# Substitutions in a minibinder against a putative pre-16S rRNA nuclease

Target, putative pre-16S rRNA nuclease: MLERIIGLDVGDKWLGVALSDPMGIIARPLVVLERRDDFSDSETVIKLVNEYQAGKVVIGLPRLMSGHIGNQAEHVQHFASQVASLTDVPVLFQDERFSTADAQEIMKTNRKKKKAFFKQRDDAVAAAVILQDFLDQNRPAGGFS

Starting binder: NEAERILRRFLDFVEAAIGYLREGFSEAIAAGLSDPAMDMYETRVIFAVHMLRKKYREFLRDMREWRESQ

Here is the predicted structure of the unmutated complex.
């Protein structure tokens, strides 16, 4: 079954959103939303899930480099539980500890060329990197068959 | 066969990346080619090029492993 996947980068001020193609091959930055509160933001996510007919929501989990859950990760988990309470669509986590290098490289290129680019849009790029890592890690093993 | 699957996987990614850029082009046109819309499109290009480089490296590794297995 073809399904798009929504990826989220949950920040204090900004919610970065990414969307996959229907085949789950490439993630794209979609939008950056200003955070209001967990309930309002969760409702906005559900509207996007319905608009794009997403079959999964993937949320970046900012674990400490030790692997422990810090305060930021706890806030993300709380937000994820709010989203999960509003939909039957699976809400999954993607570990962010190793996604940062790709995002930083992309943002570094943006800063060199067009600095206005990376301000509000950096969070959508971060969400896309998180989602792309999810897609890459979950690609079918049948690629060898 | 295995070689065909390696080639097809890379082709599929290239086709998806082209589709992503085509969507961006259509969105930029719809937004009147404003400065924000053009900035958004450039971000798509930078992202797509980065991911293509990553997939190209994976393709080269897969082809090397396939050749060594023959």
């Amino acid at each position: 079954m073809l399904e798009r996947i929504i990826g989220l980068d949950v920040g204090d001020k900004w919610l970065g959103v990414a969307l996959s193609d229907p085949m789950g091959i490439i993630a794209r930055p979609l939008v950056v939303l200003e955070r209001r509160d967990d309930f309002s933001d969760s409702e906005t996510v559900i509207k996007l899930v319905n608009e794009y007919q997403a079959g999964k929501v993937v949320i970046g989990l900012p674990r400490l480099m030790s692997g422990h859950i810090g305060n930021q990760a706890e806030h993300v988990q709380h937000f994820a539980s709010q989203v999960a309470s509003l939909t039957d669509v699976p809400v999954l986590f993607q570990d962010e500890r190793f996604s940062t290098a790709d995002a930083q490289e992309i943002m570094k290129t943006n800063r060199k060329k067009k600095k206005a680019f990376f301000k509000q849009r950096d969070d959508a790029v971060a969400a896309a990197v998180i989602l792309q890592d999810f897609l890459d890690q979950n690609r079918p093993a049948g690629g060898f068959s | 066969n295995e070689a065909e699957r390696i080639l097809r996987r890379f082709l599929d990614f290239v086709e998806a990346a082209i589709g992503y850029l085509r969507e961006g082009f259509s969105e930029a046109i719809a937004a009147g080619l404003s400065d924000p819309a053009m900035d958004m499109y450039e971000t798509r290009v930078i992202f797509a090029v980065h991911m293509l480089r990553k997939k190209y490296r994976e393709f080269l590794r897969d082809m090397r492993e396939w050749r060594e297995s023959q």

Every structure and binding effect described here is a computational prediction, not a measurement.

## Design 1: F47L+K55Y

Both substitutions fall on helix 2 of the starting binder, where Phe47 rests against target Ala27, Pro29, Ile106 and Ala128, and Lys55 forms a salt bridge with target Asp136. F47L+K55Y may render the binder far less potent at binding the target than the starting design, which remains the current lead.

The variant cannot be placed on the target with confidence. Lost aromatic packing, a lost charge pair or both could be responsible.

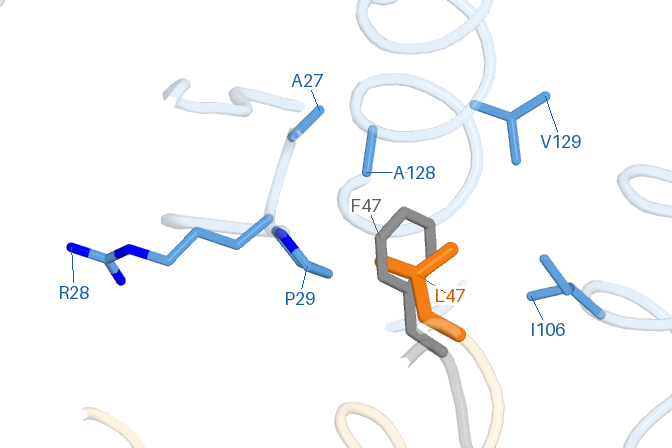
F47L beside target Ala27, Pro29, Ile106 and Ala128, with the old side chain in gray, the new one in orange and target residues in blue. The close-ups each come from a single predicted structure, whose polar contacts are dashed; the text counts only contacts that most of the models share.

## Design 2: A17L+K54H

Binder Ala17, on helix 1, only grazes target Ile26, while binder Lys54, on helix 2, pairs with target Asp102, Asp133 and Asp136. Computed against the current lead, A17L+K54H is negative for binding and is dropped.

No reliable complex emerges. Leucine may crowd the interface, and a mostly neutral histidine may suit the acidic patch less than lysine, but the effects cannot be separated.

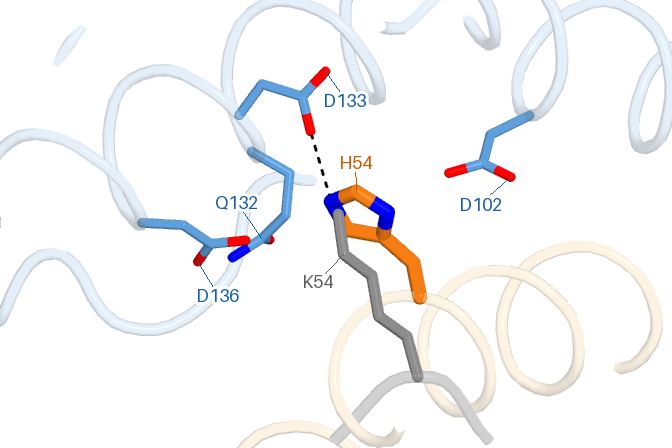
K54H with target Asp102, Gln132, Asp133 and Asp136.

## Design 3: R5F

Arg5, early in binder helix 1, brushes target Gly142 and Gly143. For the R5F variant, predicted affinity rises sharply, and it becomes the current lead.

Phe5 makes no lasting contact with the target. Elsewhere, binder Tyr20 gains packing with target Ile26, binder Asp39 pairs with target Arg121, and binder Thr43 meets target Asn110, while binder Lys54 loses target Asp133 and Asp136. The benefit may come from a shift in how the binder sits, since contacts at position 5 do not explain it.

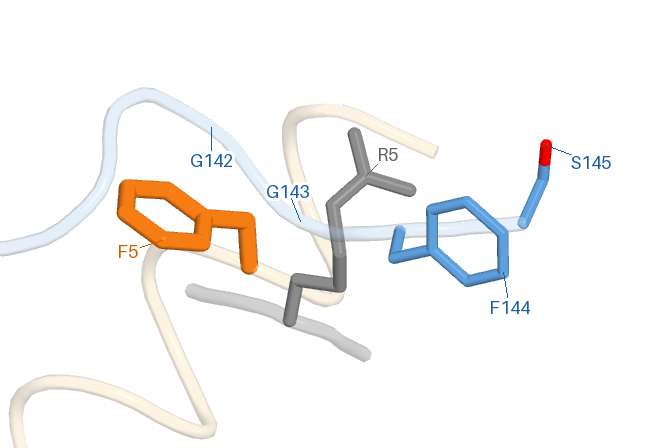
R5F with target Gly142, Gly143, Phe144 and Ser145.

## Design 4: F47L

In the current lead, Phe47 lies on a nonpolar patch formed by target Ala27, Pro29, Ile106, Ala128 and Val129. Once F47L is introduced, the design is predicted to become a much weaker binder, so Phe47 stays.

The modelled binding mode is now uncertain. Leucine is hydrophobic too, but probably too small to span the surface that the ring covers.

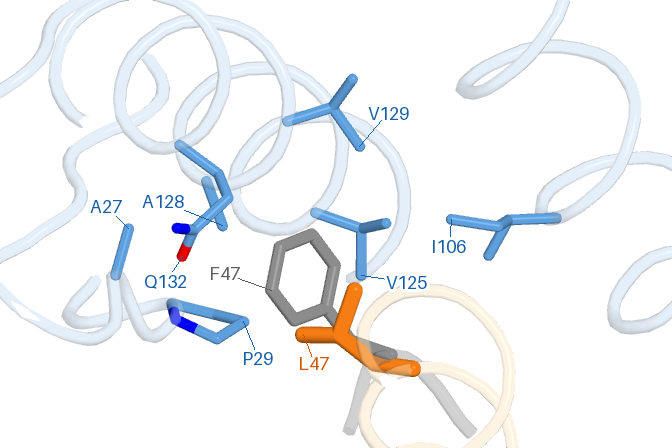
F47L among target Ala27, Pro29, Ile106, Ala128 and Val129.

## Design 5: H50Y

His50, on binder helix 2, hydrogen-bonds to target Asp102 and lies against it and target Glu105 and Ile106. H50Y may leave the binder about as potent at binding the target as the current lead, and it is not carried forward.

Tyr50 keeps the same hydrogen bond partner and packing neighbors. Either ring, with its hydrogen bond donor, appears to serve here.

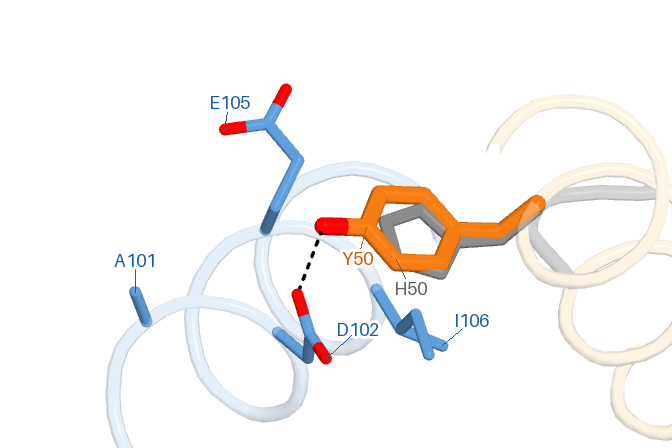
H50Y with target Asp102, Glu105 and Ile106.

## Design 6: R9W

Arg9, on binder helix 1, leans on target Arg139 although both are positive. The computed outcome of R9W against the current lead is essentially flat for binding, and Arg9 is retained.

Trp9 touches the same arginine without the repulsion, and binder Glu2 gains contact with target Phe144. The like-charge pairing may cost little to begin with, perhaps because water screens it.

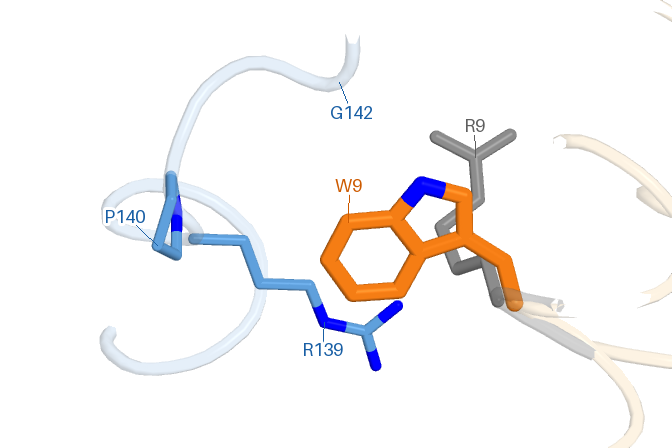
R9W with target Arg139, Pro140 and Gly142.

## Design 7: E27D

Glu27, on binder helix 1, forms a salt bridge with target Arg28. For the E27D variant, modelled affinity falls steeply, and the current lead stands.

Asp27 holds no steady contact. Binder Tyr20 also loses target Ile26, binder Asp39 loses its bridge to target Arg121, and binder Arg44 loses its hydrogen bond to the backbone of target Pro29. Aspartate keeps the charge but is a methylene shorter, so reach seems to matter.

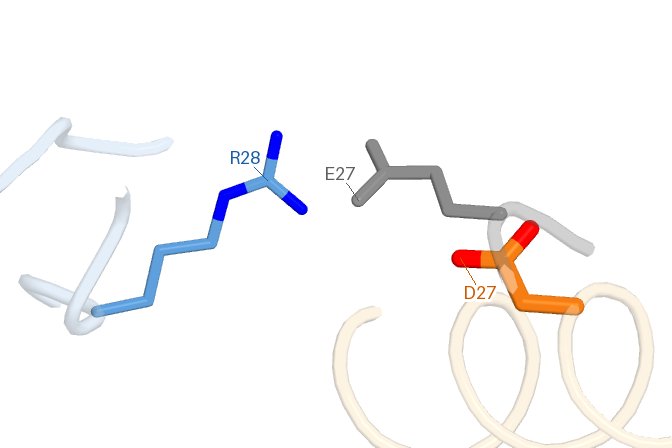
E27D with target Arg28.

## Design 8: D39W+M40Q

On binder helix 2, Asp39 pairs with target Lys113 and Arg121, and neighboring Met40 lightly touches target Pro29, Leu30 and Arg121. With D39W+M40Q introduced, the binder is expected to be much weaker than the current lead, and neither substitution is kept.

Trp39 lies along the target stretch from Lys113 to Phe118, while binder Gln40 only skims target Phe118 and Arg121. The bridge from binder Glu27 to target Arg28 also goes. The new packing may not repay the lost charge pairs, though either substitution could drive the decline.

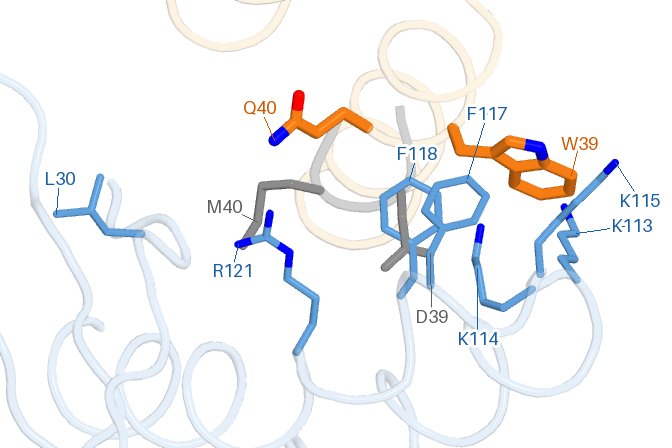
D39W+M40Q with target Leu30, Lys113, Lys115, Phe117, Phe118 and Arg121.

## Design 9: D39E

Binder Asp39, the partner of target Lys113 and Arg121, now changes alone. D39E may render the binder less potent at binding the target than the current lead, so Asp39 stays.

Glu39 pairs with target Lys115 instead. Binder Thr43 loses its packing with target Asn110, and binder Arg44 parts from target Pro29. Negative charge alone seems insufficient, and the shorter aspartate probably positions it better.

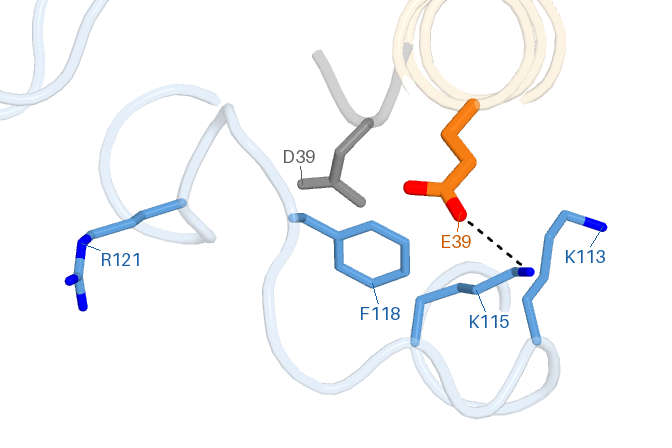
D39E with target Lys113, Lys115, Phe118 and Arg121.

## Design 10: K55Y

Lys55, on binder helix 2, bridges to target Asp136 while sitting near the positive target Arg139. Computed against the current lead, K55Y is strongly negative for binding and is set aside.

The prediction yields no trustworthy complex. Tyrosine removes the repulsion but cannot form the salt bridge, which suggests that the bridge matters more. Its bulk may also fit poorly.

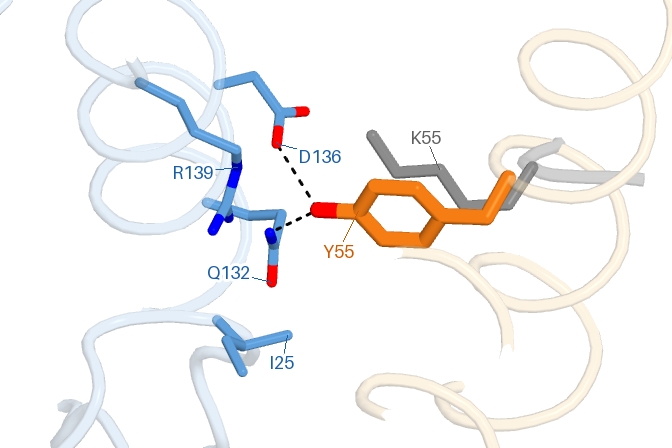
K55Y with target Ile25, Gln132, Asp136 and Arg139.

## Design 11: A16R+T43H

Binder Ala16, on helix 1, nestles against target Ile25 and Ile26, and binder Thr43, on helix 2, touches and hydrogen-bonds to target Asn110. For the A16R+T43H variant, predicted affinity falls far below that of the current lead, and both are discarded.

The binder's placement is too uncertain to assign contacts. A long, charged arginine plausibly fits badly against the isoleucines, and histidine may disrupt the hydrogen bond, but neither can be singled out.

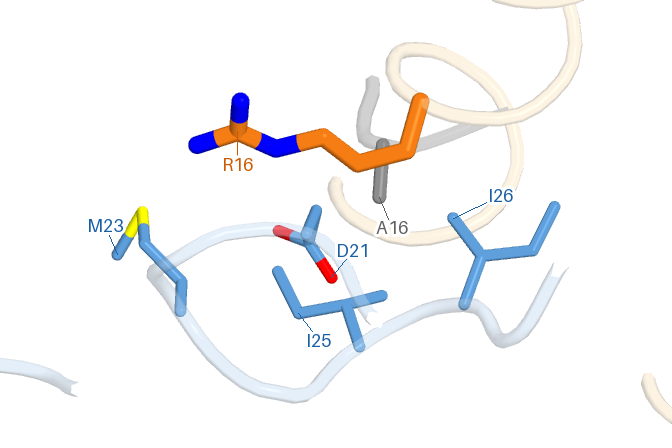
A16R with target Asp21, Met23, Ile25 and Ile26.

## Design 12: T43V

Binder Thr43, hydrogen-bonded to target Asn110, exchanges its hydroxyl for a methyl group. Once T43V is introduced, the modelled binder becomes weaker, and the current lead is unchanged.

Val43 contacts target Arg121 instead. That arginine loses its salt bridge to binder Asp39, and binder Arg44 loses its hold on target Pro29. Because valine and threonine are so similar in shape, the missing hydroxyl is the likely cause.

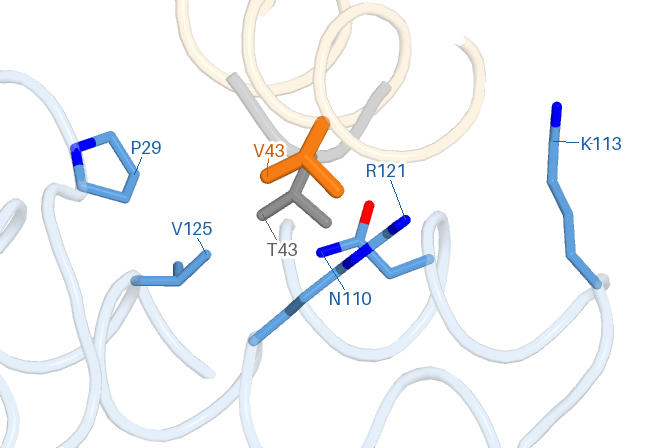
T43V with target Pro29, Asn110 and Arg121.

## Design 13: D35V

Asp35, near the start of binder helix 2, has only glancing contact with target Phe117. D35V may make the binder far less potent at binding the target than the current lead, and it is not retained.

Val35 finds no stable partner. The bridge from binder Asp39 to target Arg121 disappears, as does the packing of binder Thr43 and Arg44 against target Asn110 and Pro29, respectively. Aspartate often stabilizes the beginning of a helix, so valine may act by disturbing the binder's own shape.

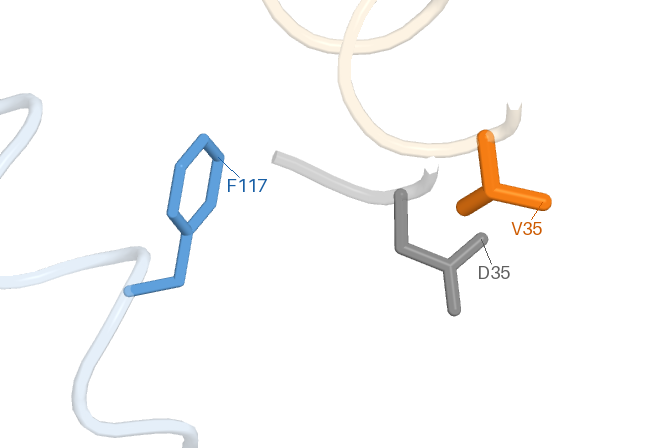
D35V with target Phe117.

## Design 14: M40R

Met40, on binder helix 2, sits loosely by target Pro29, Leu30 and Arg121. The computed effect of M40R is strongly negative for binding, so the current lead keeps methionine.

Arg40 settles on no target residue, and the bridges from binder Glu27 and Asp39 to target Arg28 and Arg121, respectively, are lost. A positive charge near target Arg121 may push this part of the interface apart.

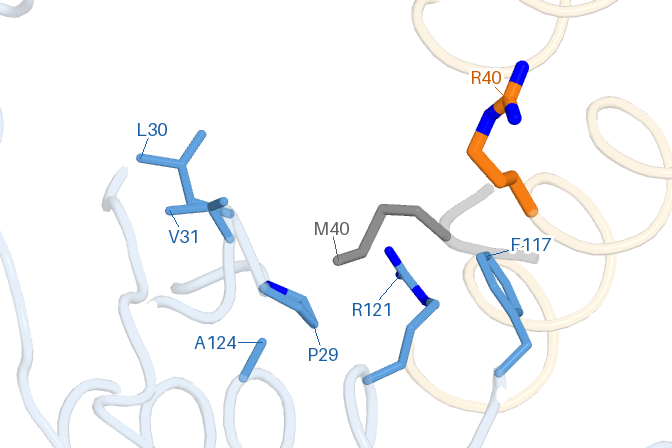
M40R with target Pro29, Leu30, Phe117 and Arg121.

## Design 15: P36D

Pro36, early in binder helix 2, has no persistent target contact in the current lead. For the P36D variant, expected affinity falls sharply, and proline stays.

Asp36 does not engage the target either, yet binder Tyr20 loses target Ile26, and binder Glu27 and Asp39 lose their bridges to target Arg28 and Arg121. Local contacts offer no explanation, although proline's rigidity may help set the helix in place.

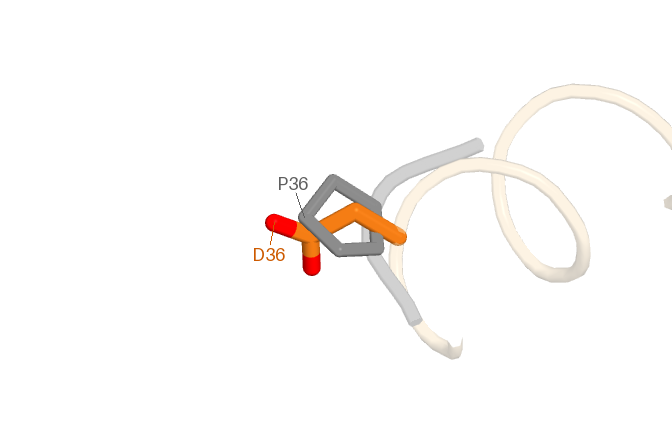
P36D, with the old binder laid onto the new pose and no target residue near enough to draw.

## Design 16: F5R+Y20E

On binder helix 1, Phe5 has no stable target contact, while Tyr20 rests on target Ile26, Ala27 and Arg28. Once F5R+Y20E is introduced, the design is predicted to become a tighter binder, and it takes over as the current lead.

The restored Arg5 holds no steady contact. Binder Glu20 forms salt bridges with target Arg4 and Arg28 and lies against target Asp21, Ile26 and Arg28. This design differs from the start only by Y20E, so its advantage over the start belongs to that substitution, probably because the acid complements the target's arginines.

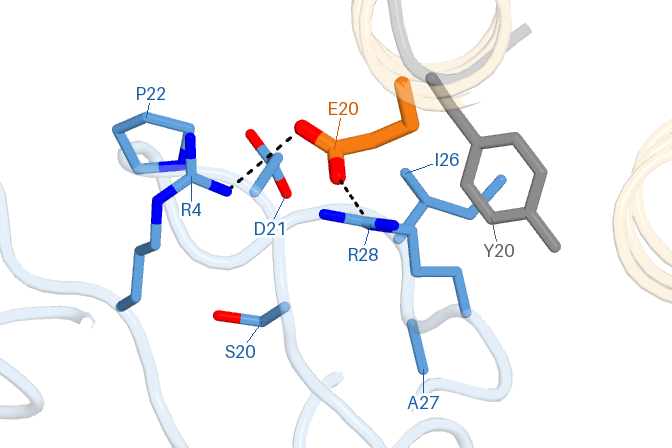
Y20E with target Arg4, Asp21, Ile26 and Arg28.

## Design 17: R44Q

Arg44, on binder helix 2, hydrogen-bonds to the backbone of target Pro29 and Leu30 and lies against the like-charged target Arg28. R44Q may render the binder more potent at binding the target, and it joins Y20E in the current lead.

Gln44 keeps the backbone hydrogen bond to target Pro29 and fits against target Arg28 and Pro29. Relief of repulsion likely outweighs the losses, which include the bridges from binder Glu23 to target Arg4 and Arg28.

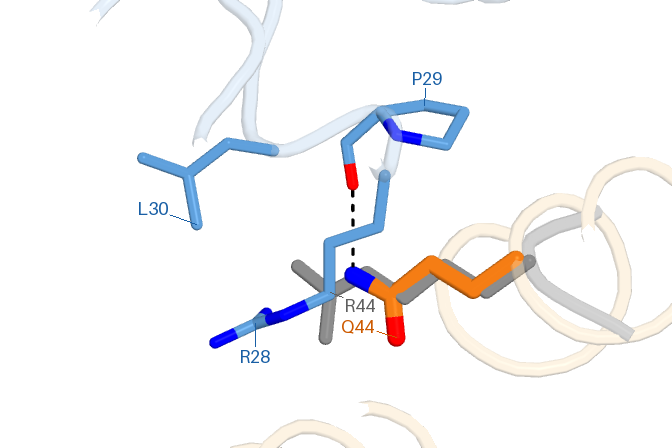
R44Q with target Arg28, Pro29 and Leu30.

## Design 18: F47L

With Glu20 and Gln44 in place, binder Phe47 still covers target Ala27, Pro29, Ile106, Ala128 and Val129. Computed against this lead, F47L is negative for binding and is not kept.

Leu47 reaches only target Ile106. Binder Asp39 loses its bridge to target Arg121, and binder Thr43 its hydrogen bond to target Asn110. This supports the inference from design 4 that leucine underfills the patch.

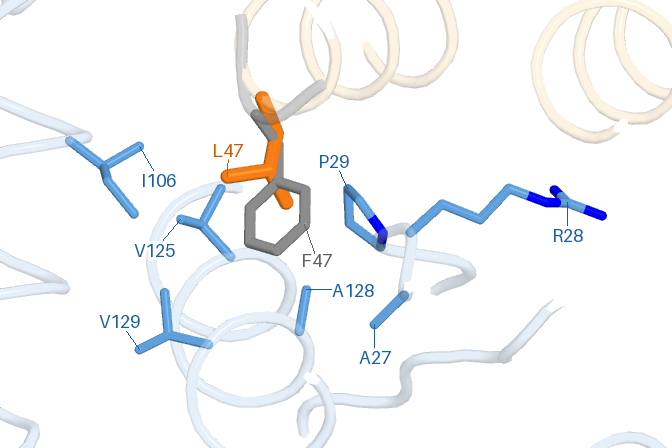
F47L with target Ala27, Pro29, Ile106, Ala128 and Val129.

## The final design and what the target favors

The best design overall is design 17, which carries Y20E+R44Q and is predicted to bind far better than the start.

Final binder: NEAERILRRFLDFVEAAIGELREGFSEAIAAGLSDPAMDMYETQVIFAVHMLRKKYREFLRDMREWRESQ

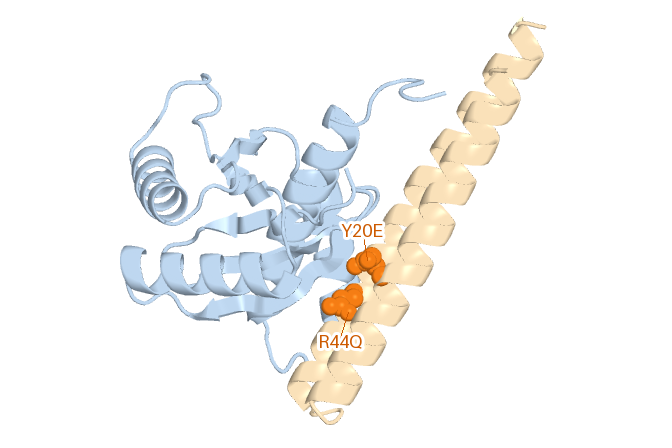
The whole final complex, with the target in pale blue, the binder in pale orange and the side chains changed by Y20E+R44Q as orange spheres.

The predictions favor a nonpolar core, with the ring of binder Phe47 spanning the patch around target Pro29, Ile106 and Ala128. Binder Phe13 and Ala16 cover target Ile25, though neither is varied alone.

Around that core, they favor complementary charges of suitable length. The target's Arg4 and Arg28 region prefers glutamate at binder positions 20 and 27, and neutral glutamine over arginine at 44. Target Lys113 and Arg121 prefer the shorter aspartate at binder position 39. Binder Lys55 pairs with target Asp136, and binder Lys54, changed only alongside another residue, with target Asp102. Binder position 43 benefits from a hydroxyl for target Asn110, while position 50 accepts histidine or tyrosine, and position 9 arginine or tryptophan.

The predictions disfavor shrinking binder Phe47 to leucine, swapping the acids at 27 or 39, placing arginine at 40 and replacing Lys55 with tyrosine. They also favor keeping binder Asp35 and Pro36, where the substitutions tried are costly despite little direct contact with the target.